# Editing a nanobody against IMP3

A tryptophan on a β-strand marks this site on U3 small nucleolar ribonucleoprotein protein IMP3, from Ecdysozoa. Around it lie a methionine-bearing loop and helices with several acidic residues. All structures here are computed, and every effect on binding reflects a prediction model's assessment of the interface rather than a measurement.

Target sequence: MVRKLKFHEKKLLKKVDFIAWEADNNLHEIKIMKKYHLKKREEYTLYNKISREIREVARKIKTLDQNDPFRTECSSKLLEKCYILGLIPTKWDLALVDKITASSFCRRRLPVMMVKTKMAENIKAATEFIEQGHVRIGPDLVKDPAFLVSRYLEDFITWVDTSAIRKHVLNYNDEVSLVFLLIVAKFR

Starting nanobody: QVQLVESGGGLVQAGGTLKLSCAASGSISDFFIMAWYRQAPGKQRELVASIFSRGRTEYADSVKGRFTISKDNAENTLYLRMNSLKPEDTAVYYCKAEAARGGKRVEYWGQGTQVTVSS

In silico complex, binder last:
């Protein structure tokens, strides 16, 4: 039988419960950071925050009347942005946004994309190649393993010493807001 | 170890068409890039066309609009269809593939097939 708790004891218990909750989140965070070779905890925290904000926007859109032209416009814009970033597999179903997580962003990181395209065997090798300056996206050398690759850029990941350099990659990327990519790829 | 074997070369008249094939002994879905190179007598080997793992293609300026690179993952074969051939296209054509293995970039080359374009 639990005795009646005093005010300061109730406050302490709430702090203990809060600490346990944060510890559980930290274990999942550490697992994701190891899986995708995230170097900074802030990267995971940023992806997790953005994923929650995207899902929350989708939830608000779902509360609008299905016949409202404003709902259709907001839904289309959100889906297009998520699709271009590669967070969802198609741009026609708002329910897919509910599945966006921090891992969805991690899968768009340059080393992960390099493994998917057979440029590297594993994420560690890919990360080393990037940091050593061996990798470019179109004409641009990229040394940041945290670079998030959009659907339009994923075909242009290659080696610096490859002779085929194409200017058209830059023009192709004009449809994706640089500000949105900076918010998604980097917060700091 | 992957082996690449080119075929389909030969003698053809200017303006003609030829289709080169490159059969791989293993799965070509494991390659980041496959490409055709050519080497004319007394010249350095040059890139003709490339195809990336996701299907994007690139061409040398001298062959754009005349040559088409393609692949068939089910048959593990790379192709080069050459239209409107010119005498300056005369060369030995080589198939190249690149894969990641043992933490390194590994290149595989075929032995080449001769293409001769007569006037």
């Amino acid at each position: 039988m639990v005795r009646k708790l005093k005010f300061h004891e109730k406050k302490l218990l709430k702090k203990v419960d809060f600490i346990a909750w944060e510890a559980d989140n930290n274990l999942h965070e550490i697992k994701i950071m190891k899986k995708y070779h995230l170097k900074k905890r802030e990267e995971y925290t940023l992806y997790n925050k953005i994923s929650r904000e995207i899902r929350e926007v989708a939830r608000k859109i779902k509360t609008l009347d299905q016949n409202d032209p404003f709902r259709t416009e907001c839904s289309s814009k959100l889906l297009e942005k998520c699709y271009i970033l590669g967070l969802i597999p198609t741009k026609w179903d708002l329910a897919l946004v509910d599945k966006i997580t921090a891992s969805s962003f991690c899968r768009r990181r340059l080393p992960v994309m390099m493994v998917k395209t057979k440029m590297a065997e594993n994420i560690k090798a890919a990360t080393e190649f990037i940091e050593q300056g061996h990798v470019r996206i179109g004409p641009d050398l990229v040394k940041d393993p945290a670079f998030l690759v959009s659907r339009y850029l994923e075909d242009f990941i290659t080696w610096v010493d490859t002779s085929a350099i194409r200017k058209h990659v830059l023009n192709y990327n004009d449809e994706v807001s640089l500000v949105f990519l900076l918010i998604v790829a980097k917060f700091r | 170890q992957v082996q690449l074997v080119e075929s389909g070369g030969g003698l053809v008249q200017a303006g003609g068409t030829l289709k080169l094939s490159c059969a791989a002994s293993g799965s070509i879905s494991d390659f980041f890039i496959m490409a055709w190179y050519r080497q004319a007598p007394g010249k350095q080997r040059e890139l003709v066309a490339s195809i990336f793992s996701r299907g994007r293609t690139e061409y040398a300026d001298s062959v754009k609009g005349r040559f088409t690179i393609s692949k068939d993952n089910a048959e593990n074969t790379l192709y080069l269809r050459m239209n409107s051939l010119k005498p300056e296209d005369t060369a030995v054509y080589y198939c190249k593939a690149e894969a990641a293995r043992g933490g390194k970039r590994v290149e595989y080359w075929g032995q080449g097939t001769q293409v001769t374009v007569s006037s």

Numbering runs sequentially along each chain, not by an antibody scheme. Each round edits the baseline, the best nanobody so far, and is compared with it.

## Round 1: Phe31Ile + Glu58Leu

Binder Phe31 in CDR1 grazes target Lys118, while Glu58 in CDR2 rests against target Ala164. Predicted affinity falls sharply, and both edits are dropped. The model cannot place the variant confidently, and neither edit can be singled out.

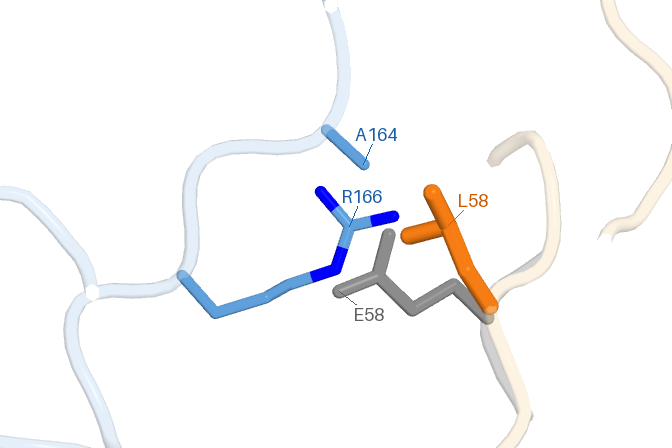
Glu58Leu overlaid on the baseline pose near target Ala164 and Arg166, with the old side chain gray, the new one orange and target residues blue. In every panel, a dashed line is a polar contact in that particular model; the text counts only contacts that most of the models share.

## Round 2: Phe31Gln + Phe32Leu

Phe31 skims target Lys118, and its CDR1 neighbor Phe32 nestles among target Thr117, Lys118, Met119, Thr158 and Trp159. The variant is a far poorer predicted binder, so the baseline stays. No reliable pose emerges, perhaps because the loop loses aromatic packing surface.

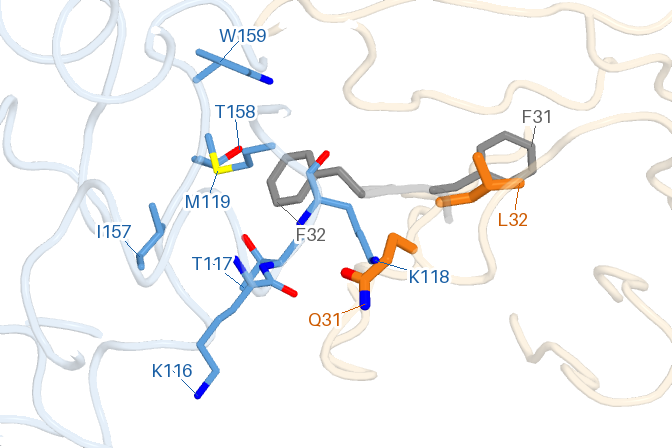
Phe31Gln + Phe32Leu overlaid on the baseline pose, with target Thr117, Lys118, Met119 and Trp159.

## Round 3: Arg56Asn + Gly103Tyr

Arg56 in CDR2 lies against target Asp155 and Phe156 and hydrogen-bonds to the Asp155 backbone. In CDR3, the Gly103 backbone hydrogen-bonds to target Glu121. Predicted affinity rises, and both edits enter the baseline.

Asn56 keeps only the packing against Asp155. Tyr103 trades the hydrogen bond for contact with target Lys124, Ala125 and Glu128. Its ring plausibly suits this helix face, where a small alanine leaves room between longer side chains, but the gain belongs to the pair of edits.

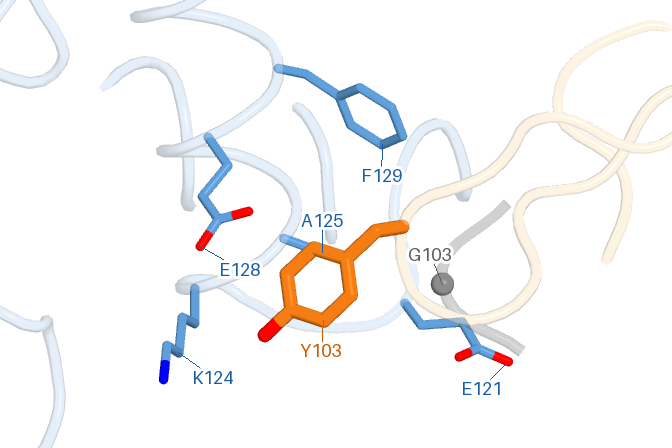
Gly103Tyr beside target Glu121, Lys124, Ala125 and Glu128.

## Round 4: Asp30Asn + Tyr59Leu

Asp30 in CDR1 brushes target Lys118, while Tyr59 in CDR2 has no lasting target contact. The pair is predicted to destabilize the complex severely and is discarded. The pose becomes uncertain. Losing a negative charge near the lysine could matter, as could disturbing the nanobody's own packing around Tyr59.

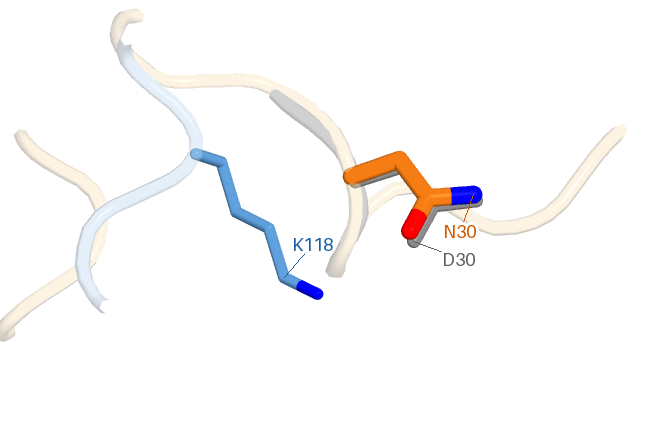
Asp30Asn overlaid on the baseline pose near target Lys118.

## Round 5: Tyr59Val + Ala100Trp

Tyr59 does not consistently reach the target, whereas Ala100 in CDR3 sits against target Ala120. By the model, this variant is much less likely to bind, and it is set aside. It has no dependable pose. Tryptophan may be too large for an alanine-sized space, although the valine could also be responsible.

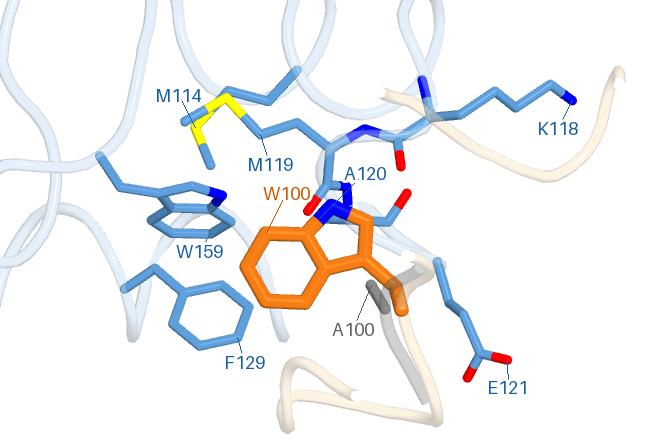
Ala100Trp overlaid on the baseline pose among target Met119, Ala120, Phe129 and Trp159.

## Round 6: Ser29Tyr

Ser29 in CDR1 makes only glancing contact with target Lys118. Predicted affinity falls steeply, so serine stays. The model settles on no clear pose, and the serine's slight contact does not explain so large a loss.

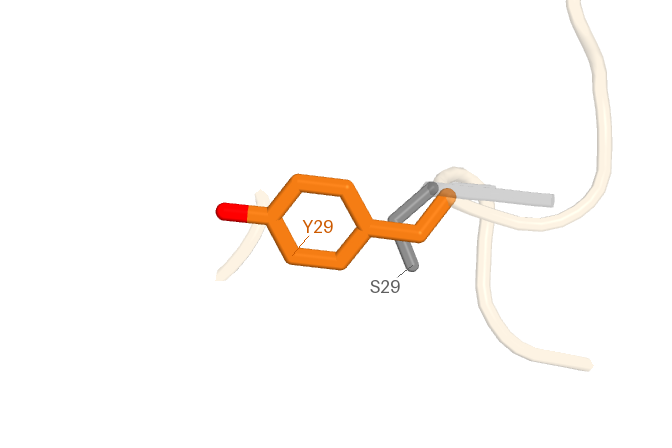
Ser29Tyr overlaid on the baseline pose, with no target residue close enough to draw.

## Round 7: Phe32Met + Arg101Tyr

In the baseline, Phe32 presses against target Thr117, Met119, Thr158 and Trp159, and Arg101 in CDR3 just reaches target Glu121. The result is a much poorer predicted binder and is not kept. Its placement is unresolved. Either the lost ring at position 32 or the lost charge at 101 could account for this.

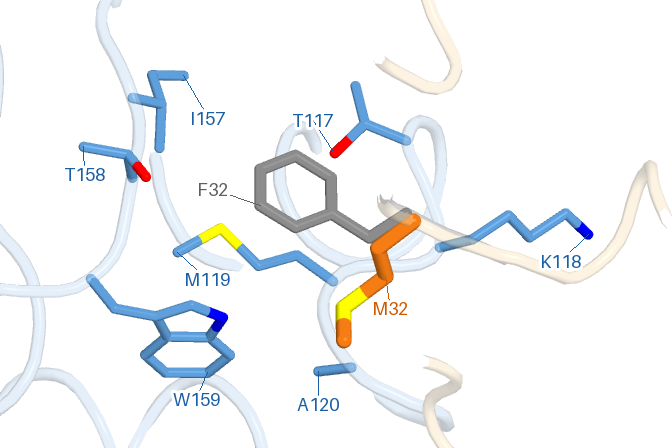
Phe32Met overlaid on the baseline pose, with target Thr117, Met119, Thr158 and Trp159.

## Round 8: Phe32Tyr

This edit adds a hydroxyl to the ring that meets target Thr117, Met119, Thr158 and Trp159. Predicted affinity falls, and phenylalanine is retained.

The pose shifts, with Tyr32 lying against target Lys118 and Met119 and hydrogen-bonding to the backbone of target Ile157. Accommodating the hydroxyl seems to pull the ring away from Trp159 and the threonines, a cost the new bond apparently does not repay.

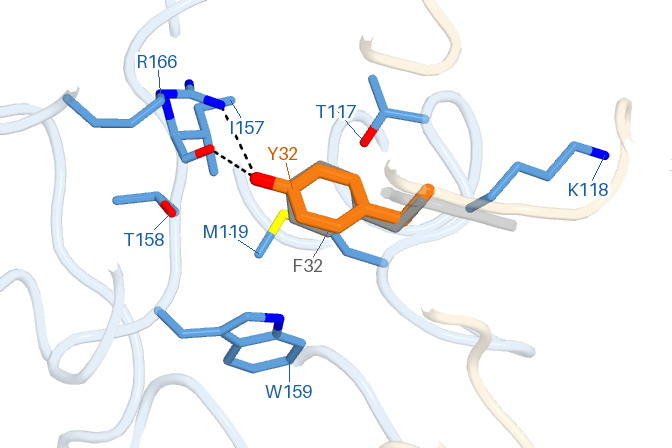
Phe32Tyr with target Lys118, Met119, Ile157 and Trp159.

## Round 9: Arg101Glu

Arg101, in marginal contact with target Glu121, has its charge reversed. Binding becomes far less likely, by the model, and arginine stays. No trustworthy pose is available, but repulsion between the new glutamate and Glu121 is a reasonable inference.

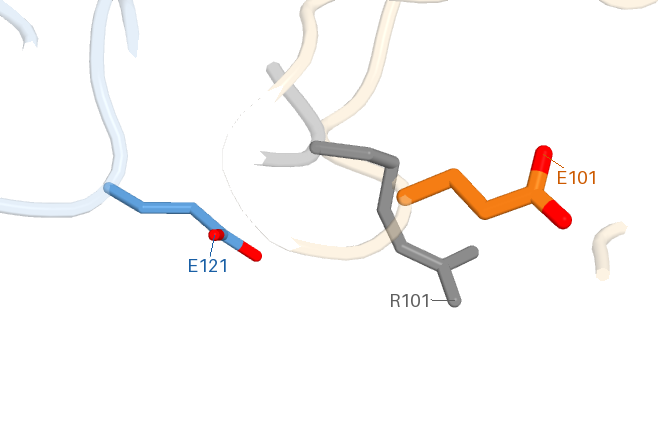
Arg101Glu overlaid on the baseline pose near target Glu121.

## Round 10: Phe32Leu

Leucine alone now replaces the ring lying against target Thr117, Met119, Thr158 and Trp159. The edit is predicted to destabilize the complex greatly and is rejected. The model finds no convincing pose. Hydrophobicity alone appears insufficient here, probably because a branched side chain cannot reproduce a flat ring's fit.

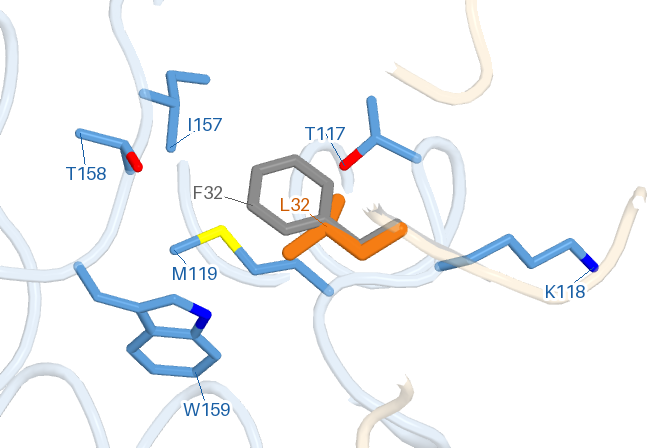
Phe32Leu overlaid on the baseline pose, with target Thr117, Met119, Thr158 and Trp159.

## Round 11: Gly102Arg

Gly102 in CDR3 hydrogen-bonds through its backbone to target Glu121. Predicted affinity drops far below that of the baseline, which stands. The variant cannot be placed reliably. Although arginine complements glutamate in charge, the loop may need glycine's small size or flexibility to approach this closely.

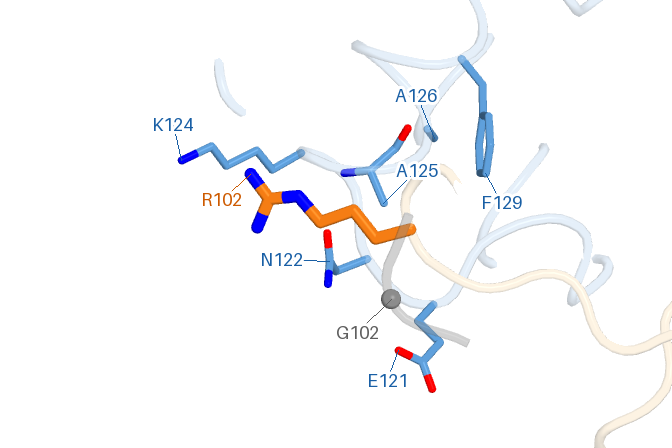
Gly102Arg overlaid on the baseline pose near target Glu121, Asn122, Ala125 and Phe129.

## Round 12: Ala100Asp + Gly102Arg

Ala100 touches target Ala120, and the Gly102 backbone bonds to target Glu121. This pair makes a far poorer predicted binder and is dropped. No firm pose results. Gly102Arg caused a large predicted loss alone, so all that can be said of the aspartate is that it offers no rescue.

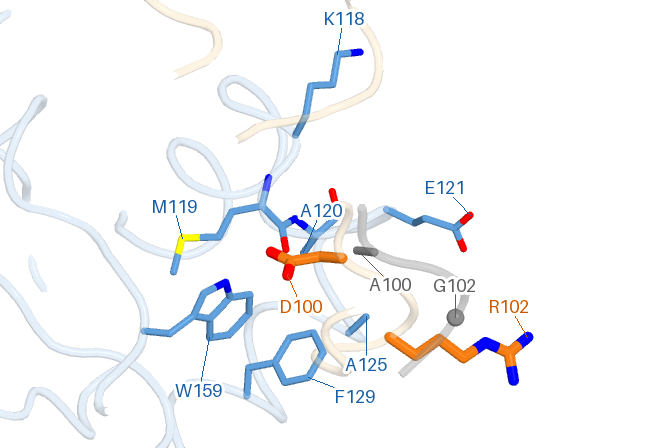
Ala100Asp + Gly102Arg overlaid on the baseline pose near target Ala120, Glu121 and Ala125.

## Round 13: Asn56His

Asn56 leans on target Asp155. Predicted affinity is essentially unchanged, and the baseline keeps asparagine. His56 preserves the packing and adds a hydrogen bond to the Asp155 backbone, while binder Glu58 loses its contact with target Ile165. These changes may offset each other.

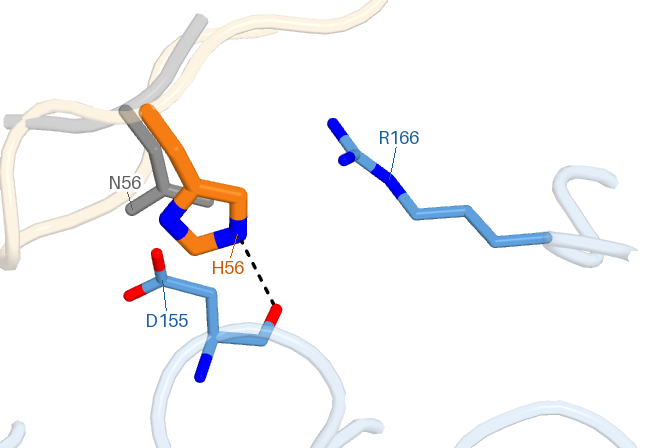
Asn56His with target Asp155 and Arg166.

## Round 14: Phe32Met + Glu58Leu

Phe32 contacts target Thr117, Met119, Thr158 and Trp159, and Glu58 rests on target Ile165. The model rates the variant much less likely to bind, leaving the baseline in place. Its pose is undetermined. Loss of the ring would fit the other results at position 32, but neither edit is tested alone.

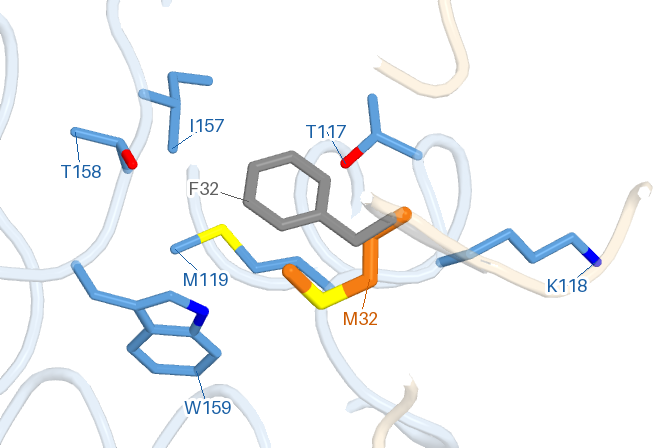
Phe32Met overlaid on the baseline pose beside target Thr117, Met119 and Trp159.

## Round 15: Ser29Thr + Phe32Leu

Ser29 grazes target Lys118, while Phe32 occupies the patch around target Met119 and Trp159. A large fall in predicted affinity follows, and neither edit is kept. There is no credible pose. Phe32Leu suffices for such a loss, so the threonine's effect is unknown.

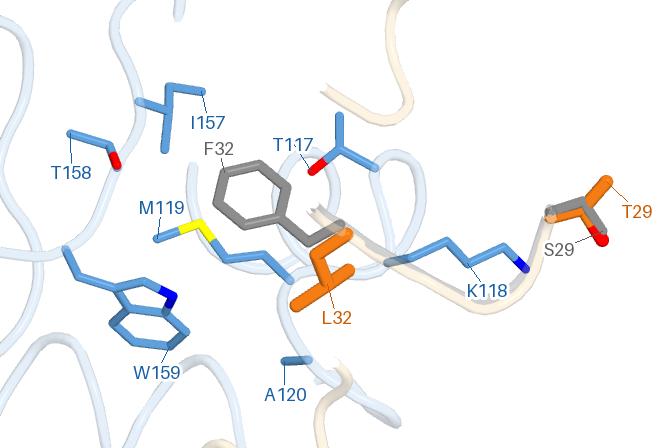
Ser29Thr + Phe32Leu overlaid on the baseline pose, with target Lys118, Met119 and Trp159.

## Round 16: Ser53Asn

Ser53 in CDR2 hydrogen-bonds to the backbone of target Thr117. The edit is predicted to stabilize the complex and joins the baseline. Asn53 sits against Thr117 without that hydrogen bond. The somewhat larger polar side chain may fill the space better.

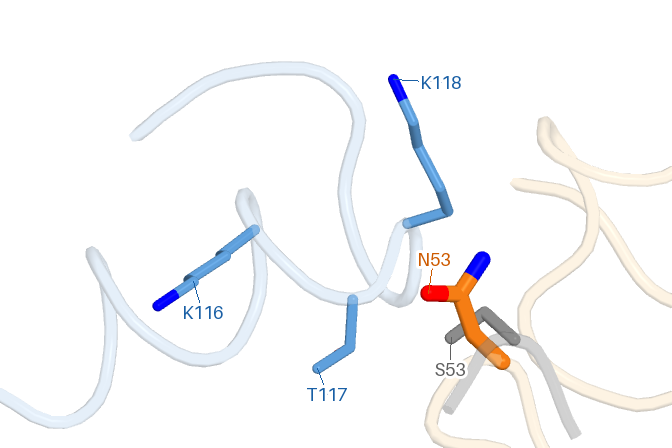
Ser53Asn beside target Lys116, Thr117 and Lys118.

## The resulting design: Ser53Asn + Arg56Asn + Gly103Tyr

Best design overall: QVQLVESGGGLVQAGGTLKLSCAASGSISDFFIMAWYRQAPGKQRELVASIFNRGNTEYADSVKGRFTISKDNAENTLYLRMNSLKPEDTAVYYCKAEAARGYKRVEYWGQGTQVTVSS

This is a better predicted binder than the starting nanobody, with an interface modelled at moderate confidence.

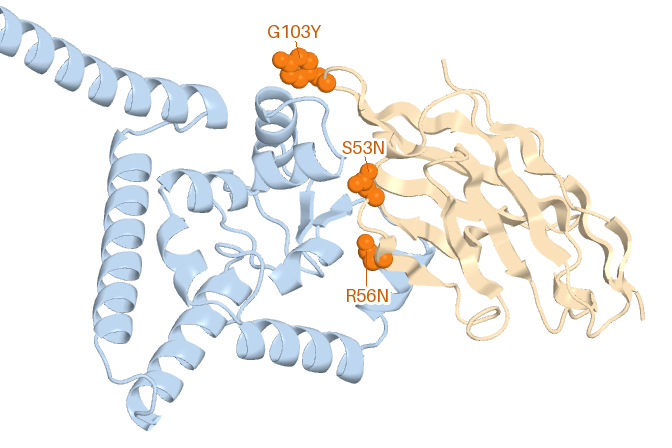
The whole final complex, with the target pale blue, the binder pale orange and the side chains changed from the start as orange spheres.

## What this target wants from a binder

The predictions favor phenylalanine at binder position 32, spanning the target's Thr117 to Met119 stretch and the strand carrying Thr158 and Trp159. In CDR3, they favor glycine at 102 against target Glu121, alongside a small Ala100 on target Ala120 and Tyr103 on the neighboring helix. That tyrosine's benefit appears only together with Asn56, a position where histidine does about as well. At 53, asparagine is preferred to serine.

Complementary charges surround this packing in the final model. Binder Arg54 pairs with target Glu154 and Asp155, and binder Asp30 with target Lys118. Binder Arg105 pairs with target Asp161 while lying against Trp159. Framework Leu47 adds a hydrophobic contact with target Ile165. None of these binder residues is edited in isolation.

The predictions argue against leucine or tyrosine at 32, arginine at 102, glutamate at 101 and tyrosine at 29. The last two suggest that a position with little target contact is not necessarily free to change.